# Fitting a nanobody to a NifX-family protein

How does a binder hold a surface made largely of charged side chains and exposed backbone? Water already satisfies such groups, so a binder must replace the hydrogen bonds it displaces while covering whatever nonpolar surface is available. That is the problem on this predicted Fe-Mo cluster-binding protein of the NifX family, from Gammaproteobacteria, where the site spans helix, loops and strands.

Target, possibly a single domain of the protein: MKIAVTSQNRKTVTGHAGRCRRFWIYTVDGGEVADKTLLELSKEESFHDSDSNAPHPLDGVDVLLTGGMGPGLAQRMARKGTEAQVTSETDPDAAIKHYLDSRAG

Starting nanobody (VHH), 122 residues: QVQLVESGGGLVQAGGSLRLSCAASGRTFSTRGYGWFRQAPGKERDIVAAINTKLGSTYYADSVKGRFTISRDNAKNTVYLQMNSLKPEDTAVYYCNAIYKVSDDGGYGDSWGQGTQVTVSS

A model of the two together, with the target as the first chain:
């Protein structure tokens, strides 16, 4: 399972997803984080500037966590079969832990 | 490729309920998600609800939250839309959609059913 977290400054969860170009990608195996890598998008690849009908670097992601998103992005994620959630956590690792804990219980 | 057949539409009075069904056949093992869309006369086709096949996560448009429920019976390859507290504004043709990943070379394909009419009278 792959989970993306918006993190434009690479340290905290970004409060918006549309123009965000940096994402922490967590690989989760058996309920545990196995890997964490940075994905950097070009400006044209941001959700705001990209064609919602075209292939996208985040298409392989199962879950998107972000500090905020508009209804258009929520619909885009739903159409691609990606779960999208807004998190109040400011630390990406905490956002992942909170998400995984909520699934387990 | 996935084939989709909707059923369960009809005429219902405001406040009533309907349950739509979407029978999926073909290469259903490759589906990533299913959705219900609706199109009212003179309007574009809008998403109503969706369900992810891997995680079971659901999405609902704000206009139907709390009234509509999407669900899936994996054994029957069937997706349902339970519509409660129906309003005249819910009148539309309802379409089932299946989303599948075409291959590793990117892109997603989808398949559409023929649609089923839902009419909610006042």
């Amino acid at each position: 399972m792959k989970i993306a977290v918006t993190s434009q400054n690479r340290k905290t969860v970004t409060g918006h997803a549309g123009r965000c170009r940096r994402f922490w990608i967590y690989t989760v195996d058996g309920g545990e984080v196995a890997d964490k890598t940075l994905l950097e998008l070009s400006k044209e690849e941001s959700f705001h500037d990209s064609d919602s009908n075209a292939p996208h670097p985040l298409d392989g992601v199962d879950v998107l966590l972000t500090g905020g998103m508009g209804p258009g992005l929520a619909q885009r994620m739903a159409r691609k079969g990606t779960e999208a959630q807004v998190t109040s956590e400011t630390d990406p690792d905490a956002a992942i832990k909170h998400y995984l804990d909520s699934r387990a219980g | 490729q996935v084939q989709l057949v909707e059923s369960g539409g009809g005429l219902v009075q405001a406040g009533g309920s309907l349950r739509l069904s979407c029978a999926a056949s073909g290469r259903t093992f490759s589906t990533r998600g299913y959705g219900w869309f609706r199109q009212a006369p003179g309007k574009e086709r809008d998403i109503v609800a969706a369900i992810n096949t891997k995680l079971g996560s659901t999405y609902y448009a704000d206009s139907v939250k709390g009234r509509f429920t999407i669900s899936r019976d994996n054994a029957k390859n069937t997706v349902y839309l339970q519509m409660n507290s129906l309003k005249p504004e819910d009148t539309a043709v309802y379409y089932c959609n299946a989303i599948y990943k075409v291959s590793d070379d990117g892109g997603y394909g989808d398949s559409w059913g023929q649609g089923t009419q839902v009419t909610v009278s006042s």

All structures and binding changes here are computed, and none is confirmed by measurement. Numbering is sequential along each chain and follows no antibody scheme. Each step edits the parent sequence, meaning the best design up to that point.

## Step 1: position 55

The edit is phenylalanine in place of Leu55, a CDR2 residue resting against target Met1 and Asp62. The variant is predicted to bind much worse. The model cannot place it reliably, so no contacts explain the loss. Possibly the rigid ring is hard to accommodate in this parent.

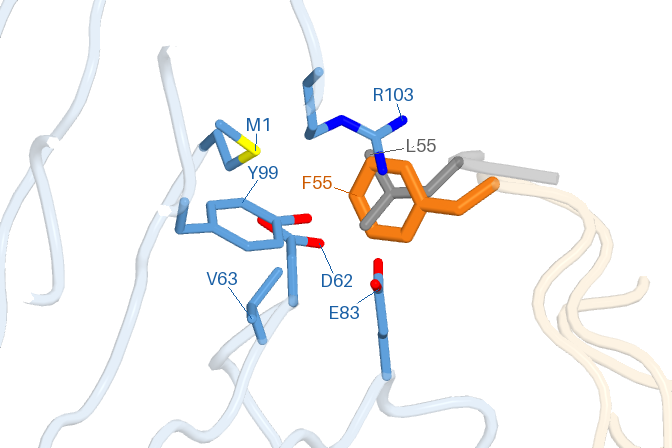
Phenylalanine in place of Leu55 near target Met1, Asp62 and Arg103, with the old side chain gray, the new one orange and target residues blue. Throughout, dashed lines are the polar contacts of just the one model drawn; only those that persist from model to model count as bonds in the text.

## Step 2: positions 108 and 110

CDR3 takes glutamine in place of Tyr108 and glutamate in place of Asp110. The tyrosine hydrogen-bonds to the backbone of target Asp59 and leans on Asp59 and Lys80, while the aspartate only grazes Arg79.

Together, the edits are expected to reduce affinity. The nanobody shifts pose, with Gln108 bonding to target Ser50, Ser52 and Arg79 and touching Arg76. Glu110 still only grazes Arg79. Losing the ring may loosen the original grip, though neither edit is tested alone.

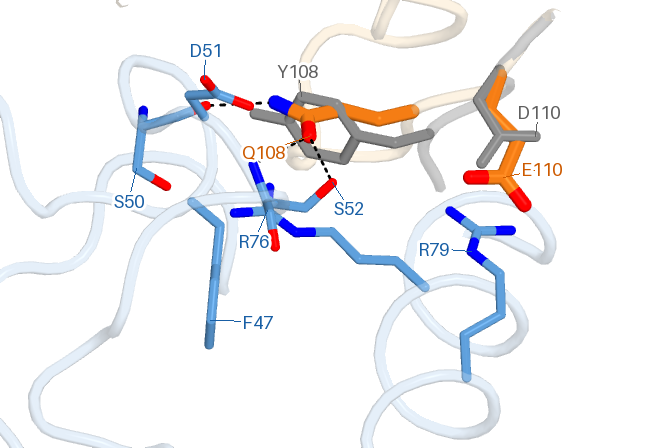
Glutamine in place of Tyr108 and glutamate in place of Asp110 near target Ser50, Ser52, Arg76 and Arg79, with the old binder laid onto the new pose.

## Step 3: positions 32 and 108

This step puts tyrosine in place of Arg32 and aspartate in place of Tyr108, which contacts target Asp59 and Lys80. From CDR1, the arginine hydrogen-bonds to target Thr82 and the backbone of Val61 and Lys80, and lies against Gly81.

By the model, this variant is far less likely to bind, and its position is uncertain. Tyrosine cannot match arginine's spread of hydrogen-bond donors, and Asp108 could repel target Asp59. Either may be responsible.

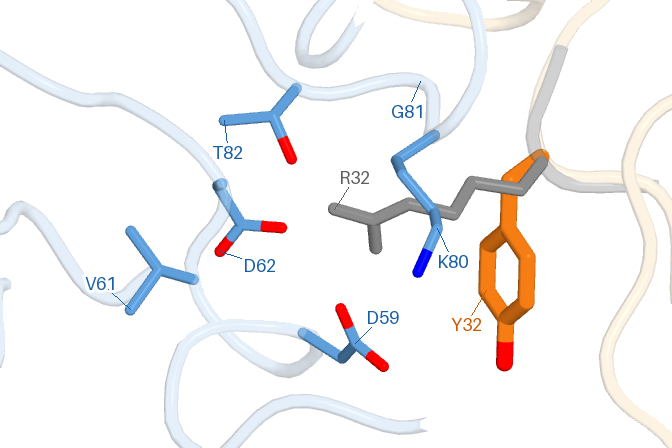
Tyrosine in place of Arg32 near target Val61, Lys80 and Thr82, with the variant laid onto the earlier pose.

## Step 4: position 59

Next comes histidine in place of CDR2's Tyr59, which covers Ala74, Gln75 and Ala78 on the target helix. The edit is predicted to be very harmful, and no dependable complex emerges. A smaller, more polar ring probably makes a poor cover for those alanine methyl groups.

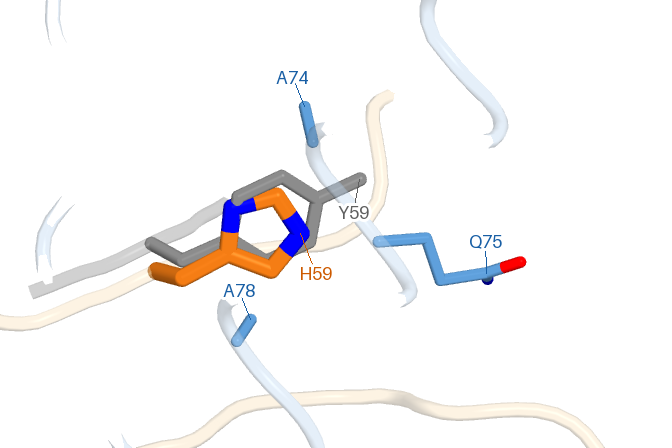
Histidine in place of Tyr59 beside target Ala74, Gln75 and Ala78.

## Step 5: positions 99 and 104

CDR3 receives tyrosine in place of Ile99, which touches target Arg79, and serine in place of Asp104, which has no lasting contact. The pair is expected to enhance affinity, and both edits enter the parent sequence.

Binder Tyr99 hydrogen-bonds to target Asp59 and rests on Lys80, while Ser104 stays unengaged. Binder Arg32 gains contact with target Gly60 and a bond to the Gly81 backbone, and binder Ala50 meets target Ala78, although Tyr108 loses its hydrogen bond. The tyrosine's reach is a plausible cause, but removing a negative charge at 104 could also contribute.

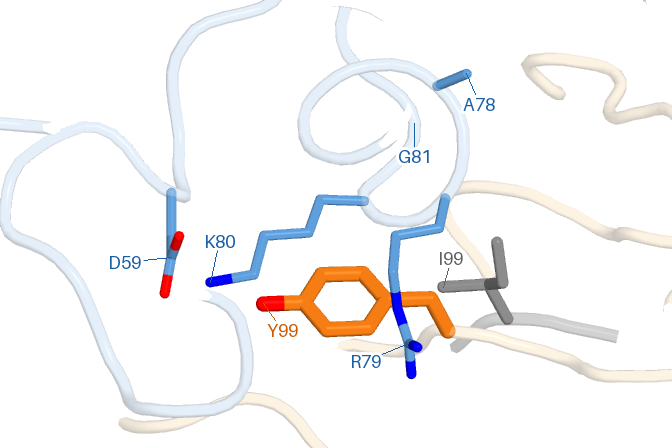
Tyrosine in place of Ile99 near target Asp59, Arg79 and Lys80.

## Step 6: position 55

Here the edit is proline in place of Leu55, which now touches target Arg103. Affinity is expected to fall sharply, and the model finds no convincing placement. Proline lacks an amide hydrogen and restricts the backbone, so it may distort CDR2.

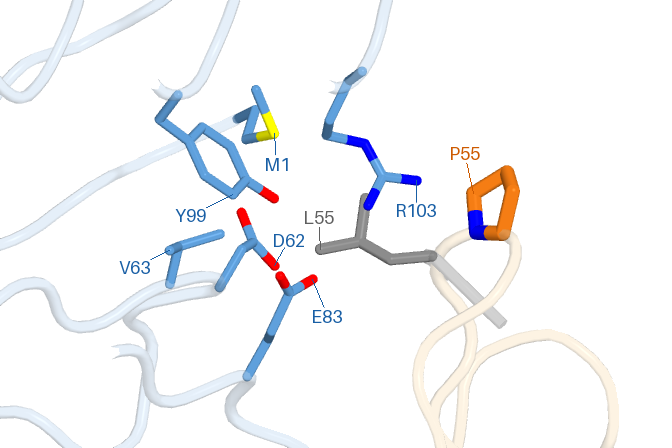
Proline in place of Leu55 near target Met1, Asp62 and Arg103, with the variant laid onto the earlier pose.

## Step 7: positions 50 and 108

The variant has glutamate in place of Ala50, the CDR2 residue against target Ala78, and serine in place of Tyr108, which rests on target Asp59. It is predicted to bind far worse, with no trustworthy pose. Glutamate may force a charge into a snug nonpolar contact, while serine gives up the ring's surface. The two effects cannot be separated.

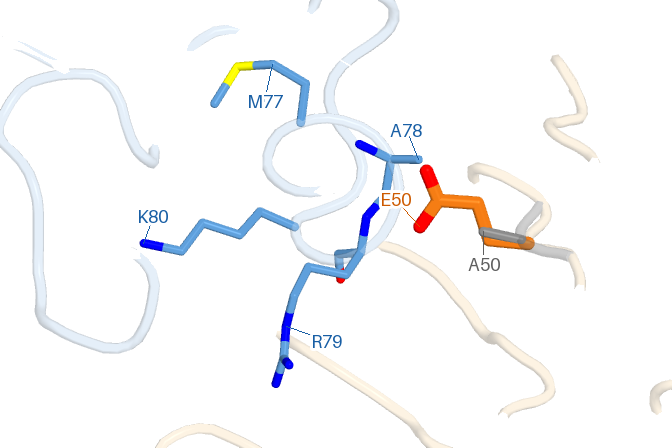
Glutamate in place of Ala50 near target Ala78 and Arg79, with the variant laid onto the earlier pose.

## Step 8: position 99

The binder gets glutamine in place of Tyr99, its contact with target Asp59 and Lys80. By the model, binding becomes much less likely, and the docking is unresolved. Glutamine can also donate hydrogen bonds, which suggests that the ring's shape and nonpolar surface matter more than polarity alone.

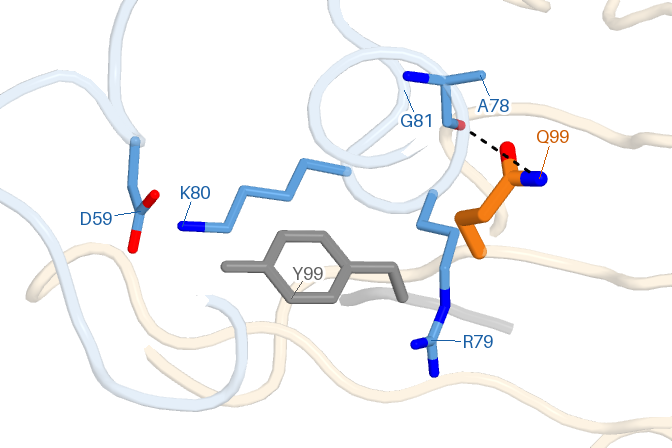
Glutamine in place of binder Tyr99 near target Asp59 and Lys80.

## Step 9: position 55

Phenylalanine in place of Leu55 returns, now in a parent where the leucine touches target Arg103. Predicted binding is about the same, so the parent sequence stays.

The ring reaches target Met1, Asp62, Val63, Glu83 and Arg103. However, binder Arg32 loses its Gly60 contact and Gly81 bond, and binder Lys54 loses its salt bridge to Asp62. The gains and losses appear to cancel.

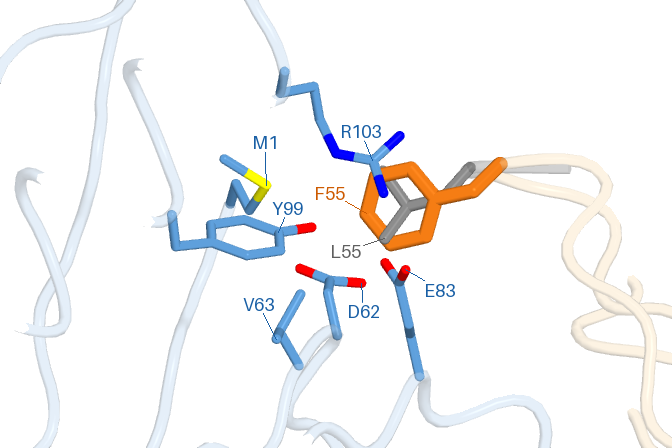
Phenylalanine in place of Leu55 among target Met1, Asp62, Val63, Glu83 and Arg103.

## Step 10: positions 57 and 110

This step combines tyrosine in place of CDR2's Ser57 with tryptophan in place of Asp110. The serine touches and hydrogen-bonds to target Glu83, and the aspartate now forms a salt bridge with target Arg79.

A large drop in affinity is expected, and no reliable complex forms in the model. Both edits swap a short polar partner for a bulky ring, so crowding or lost pairing at either site could be the cause.

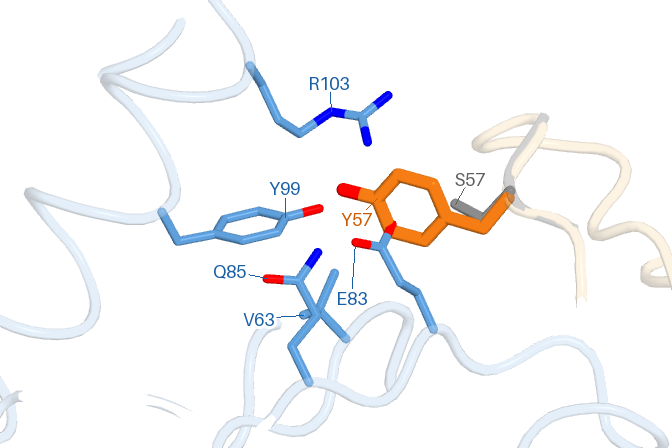
Tyrosine in place of Ser57 near target Val63 and Glu83, with the variant laid onto the earlier pose.

## Step 11: positions 52 and 99

The edits are serine in place of Asn52 and valine in place of binder Tyr99. The CDR2 asparagine bonds to the backbone of target Gly81, and the tyrosine engages target Asp59 and Lys80. The combination is predicted to be very harmful.

Ser52 touches Gly81 without the hydrogen bond, and Val99 meets Arg79 instead of the tyrosine's partners. Binder Tyr108 picks up Lys80, but Arg32 loses its Gly60 contact and Gly81 bond. Both replacements seem too short, though their shares of the loss are unclear.

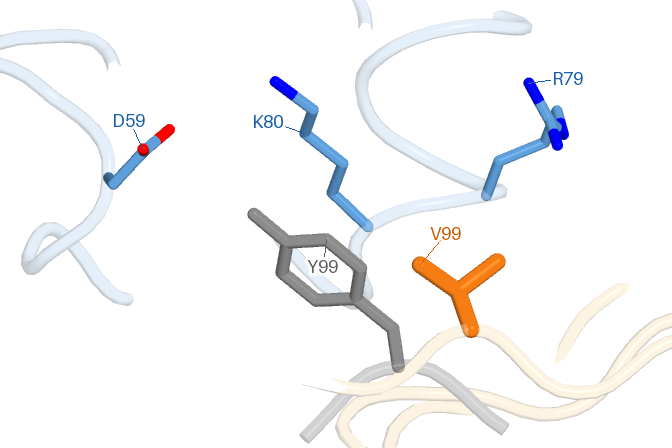
Valine in place of binder Tyr99 near target Asp59, Arg79 and Lys80.

## Step 12: position 32

Now it is histidine in place of Arg32. In this parent, the arginine bonds to target Thr82 and the backbone of Asp59, Val61, Lys80 and Gly81, pairs with Asp62 and touches Gly60.

The variant is predicted to bind worse. His32 keeps only the Gly60 contact. Shorter and mostly neutral, histidine probably cannot bridge the two target loops as arginine does.

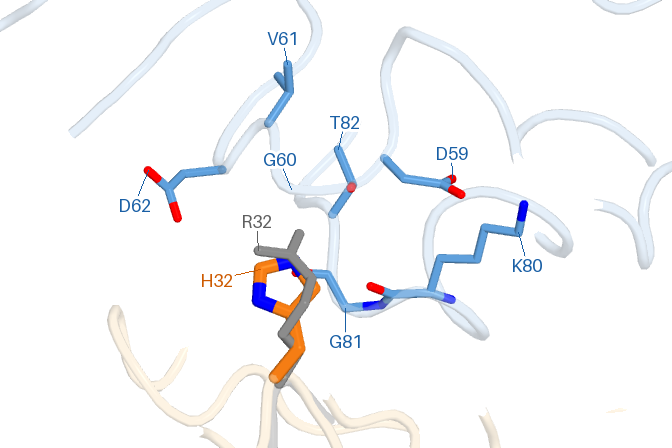
Histidine in place of Arg32 near target Asp59 to Asp62 and Lys80 to Thr82.

## Step 13: position 99

Valine in place of binder Tyr99 is tried alone, replacing the ring that meets target Asp59 and Lys80. It is expected to reduce affinity greatly, and the model settles on no pose. Valine is thus enough for a large predicted loss, presumably through lack of reach, so step 11 says little about Ser52.

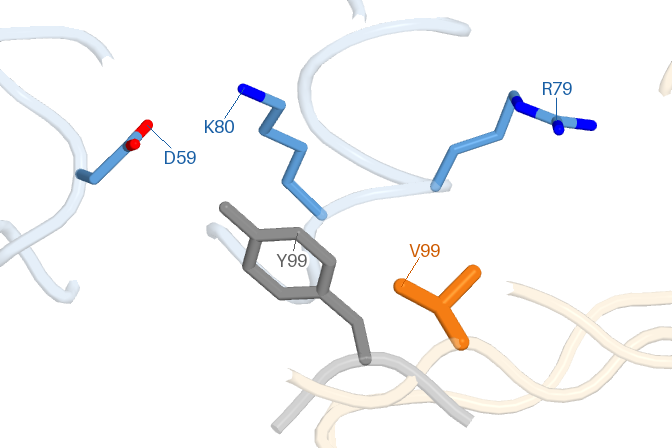
Valine in place of binder Tyr99 beside target Asp59, Arg79 and Lys80.

## Step 14: position 33

CDR1 takes alanine in place of Gly33, which only brushes target Gly81. The edit is predicted to be helpful and joins the parent sequence.

Ala33 lightly touches target Ala78, Arg79, Lys80 and Gly81, at the end of the helix. Such faint contacts hardly explain the gain. The methyl group may fill a small gap or steady the backbone beside binder Arg32.

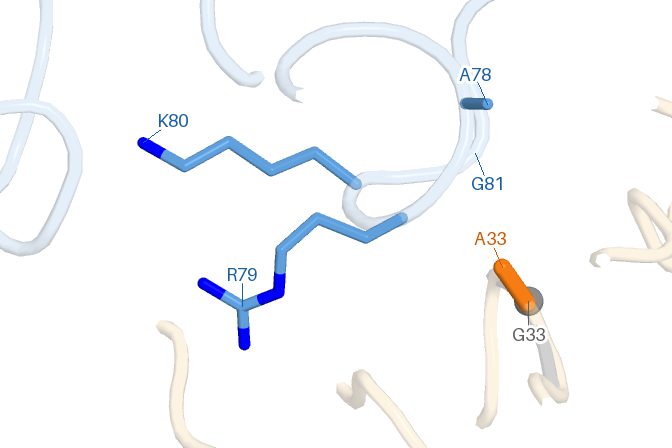
Alanine in place of Gly33 near target Ala78 to Gly81.

## Step 15: position 55

Phenylalanine in place of Leu55 comes up again, with the leucine now against target Asp62 and Arg103. The variant is predicted to bind better and becomes the parent sequence.

The ring meets the same residues as in step 9, and binder Lys54 again loses its salt bridge, while Ser57 sits less closely against Glu83. This time, though, binder Arg32 keeps its bonds and adds contact with Gly81, and Tyr108 reaches Gly60. The two parents differ only at position 33, so alanine may help the interface accept the ring.

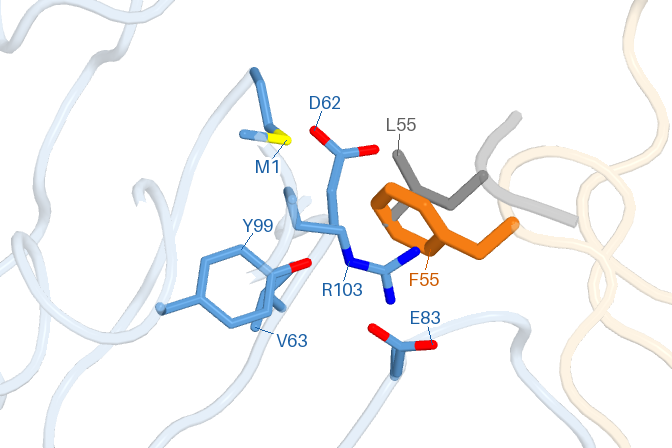
Phenylalanine in place of Leu55 beside target Met1, Asp62, Val63, Glu83 and Arg103.

## Step 16: position 99

The edit is proline in place of binder Tyr99, which now rests on target Lys80 without the Asp59 bond. The model makes this variant far less likely to bind.

Pro99 touches Arg79, and binder Tyr108 gains Lys80 but leaves Gly60. In CDR2, Lys54 loses contact with target Asp62 and Ser57 loses its bond to Glu83. These distant losses suggest that proline unsettles the whole fit.

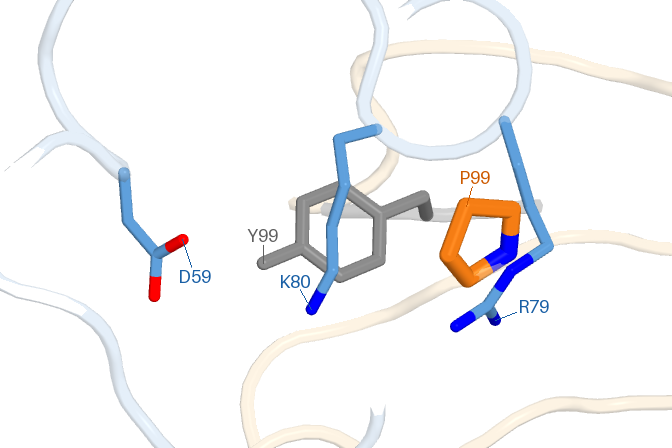
Proline in place of binder Tyr99 near target Asp59, Arg79 and Lys80.

## What this target wants from a binder

The best design comes from step 15 and carries Ala33, Phe55, Tyr99 and Ser104. It is predicted to bind far better than the start, with a confidently modelled interface.

Final nanobody: QVQLVESGGGLVQAGGSLRLSCAASGRTFSTRAYGWFRQAPGKERDIVAAINTKFGSTYYADSVKGRFTISRDNAKNTVYLQMNSLKPEDTAVYYCNAYYKVSSDGGYGDSWGQGTQVTVSS

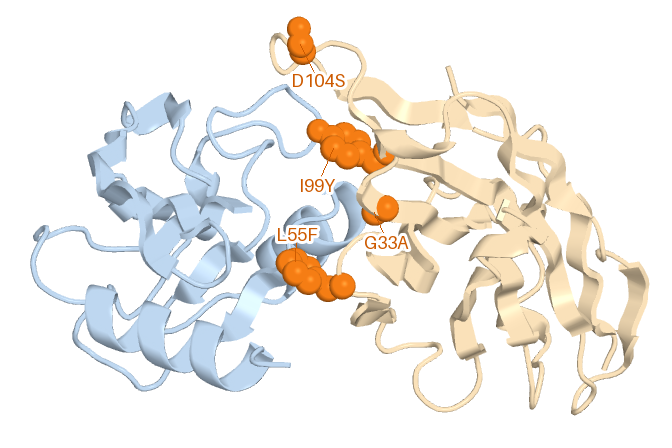
The final complex, with the target pale blue, the binder pale orange and side chains that differ from the start as orange spheres.

The predictions favor arginine at binder position 32, donating hydrogen bonds to the target's loop backbone, with alanine beside it at 33. They favor tyrosine at 59 over the helix and at 99 against target Lys80. Phenylalanine at 55 covers the patch around target Met1 and Val63, but helps only in the parent carrying Ala33.

Other binder contacts look worth keeping, though they are changed only in pairs: small Ala50 against target Ala78, Asn52 bonding to Gly81, Ser57 bonding to Glu83, aromatic Tyr108 over Asp59 and Gly60, and Asp110 paired with Arg79.

The predictions disfavor proline at 55 or 99, valine or glutamine at 99, and histidine at 32 or 59. More tentatively, they argue against added charge at 50 and bulky rings at 57 and 110.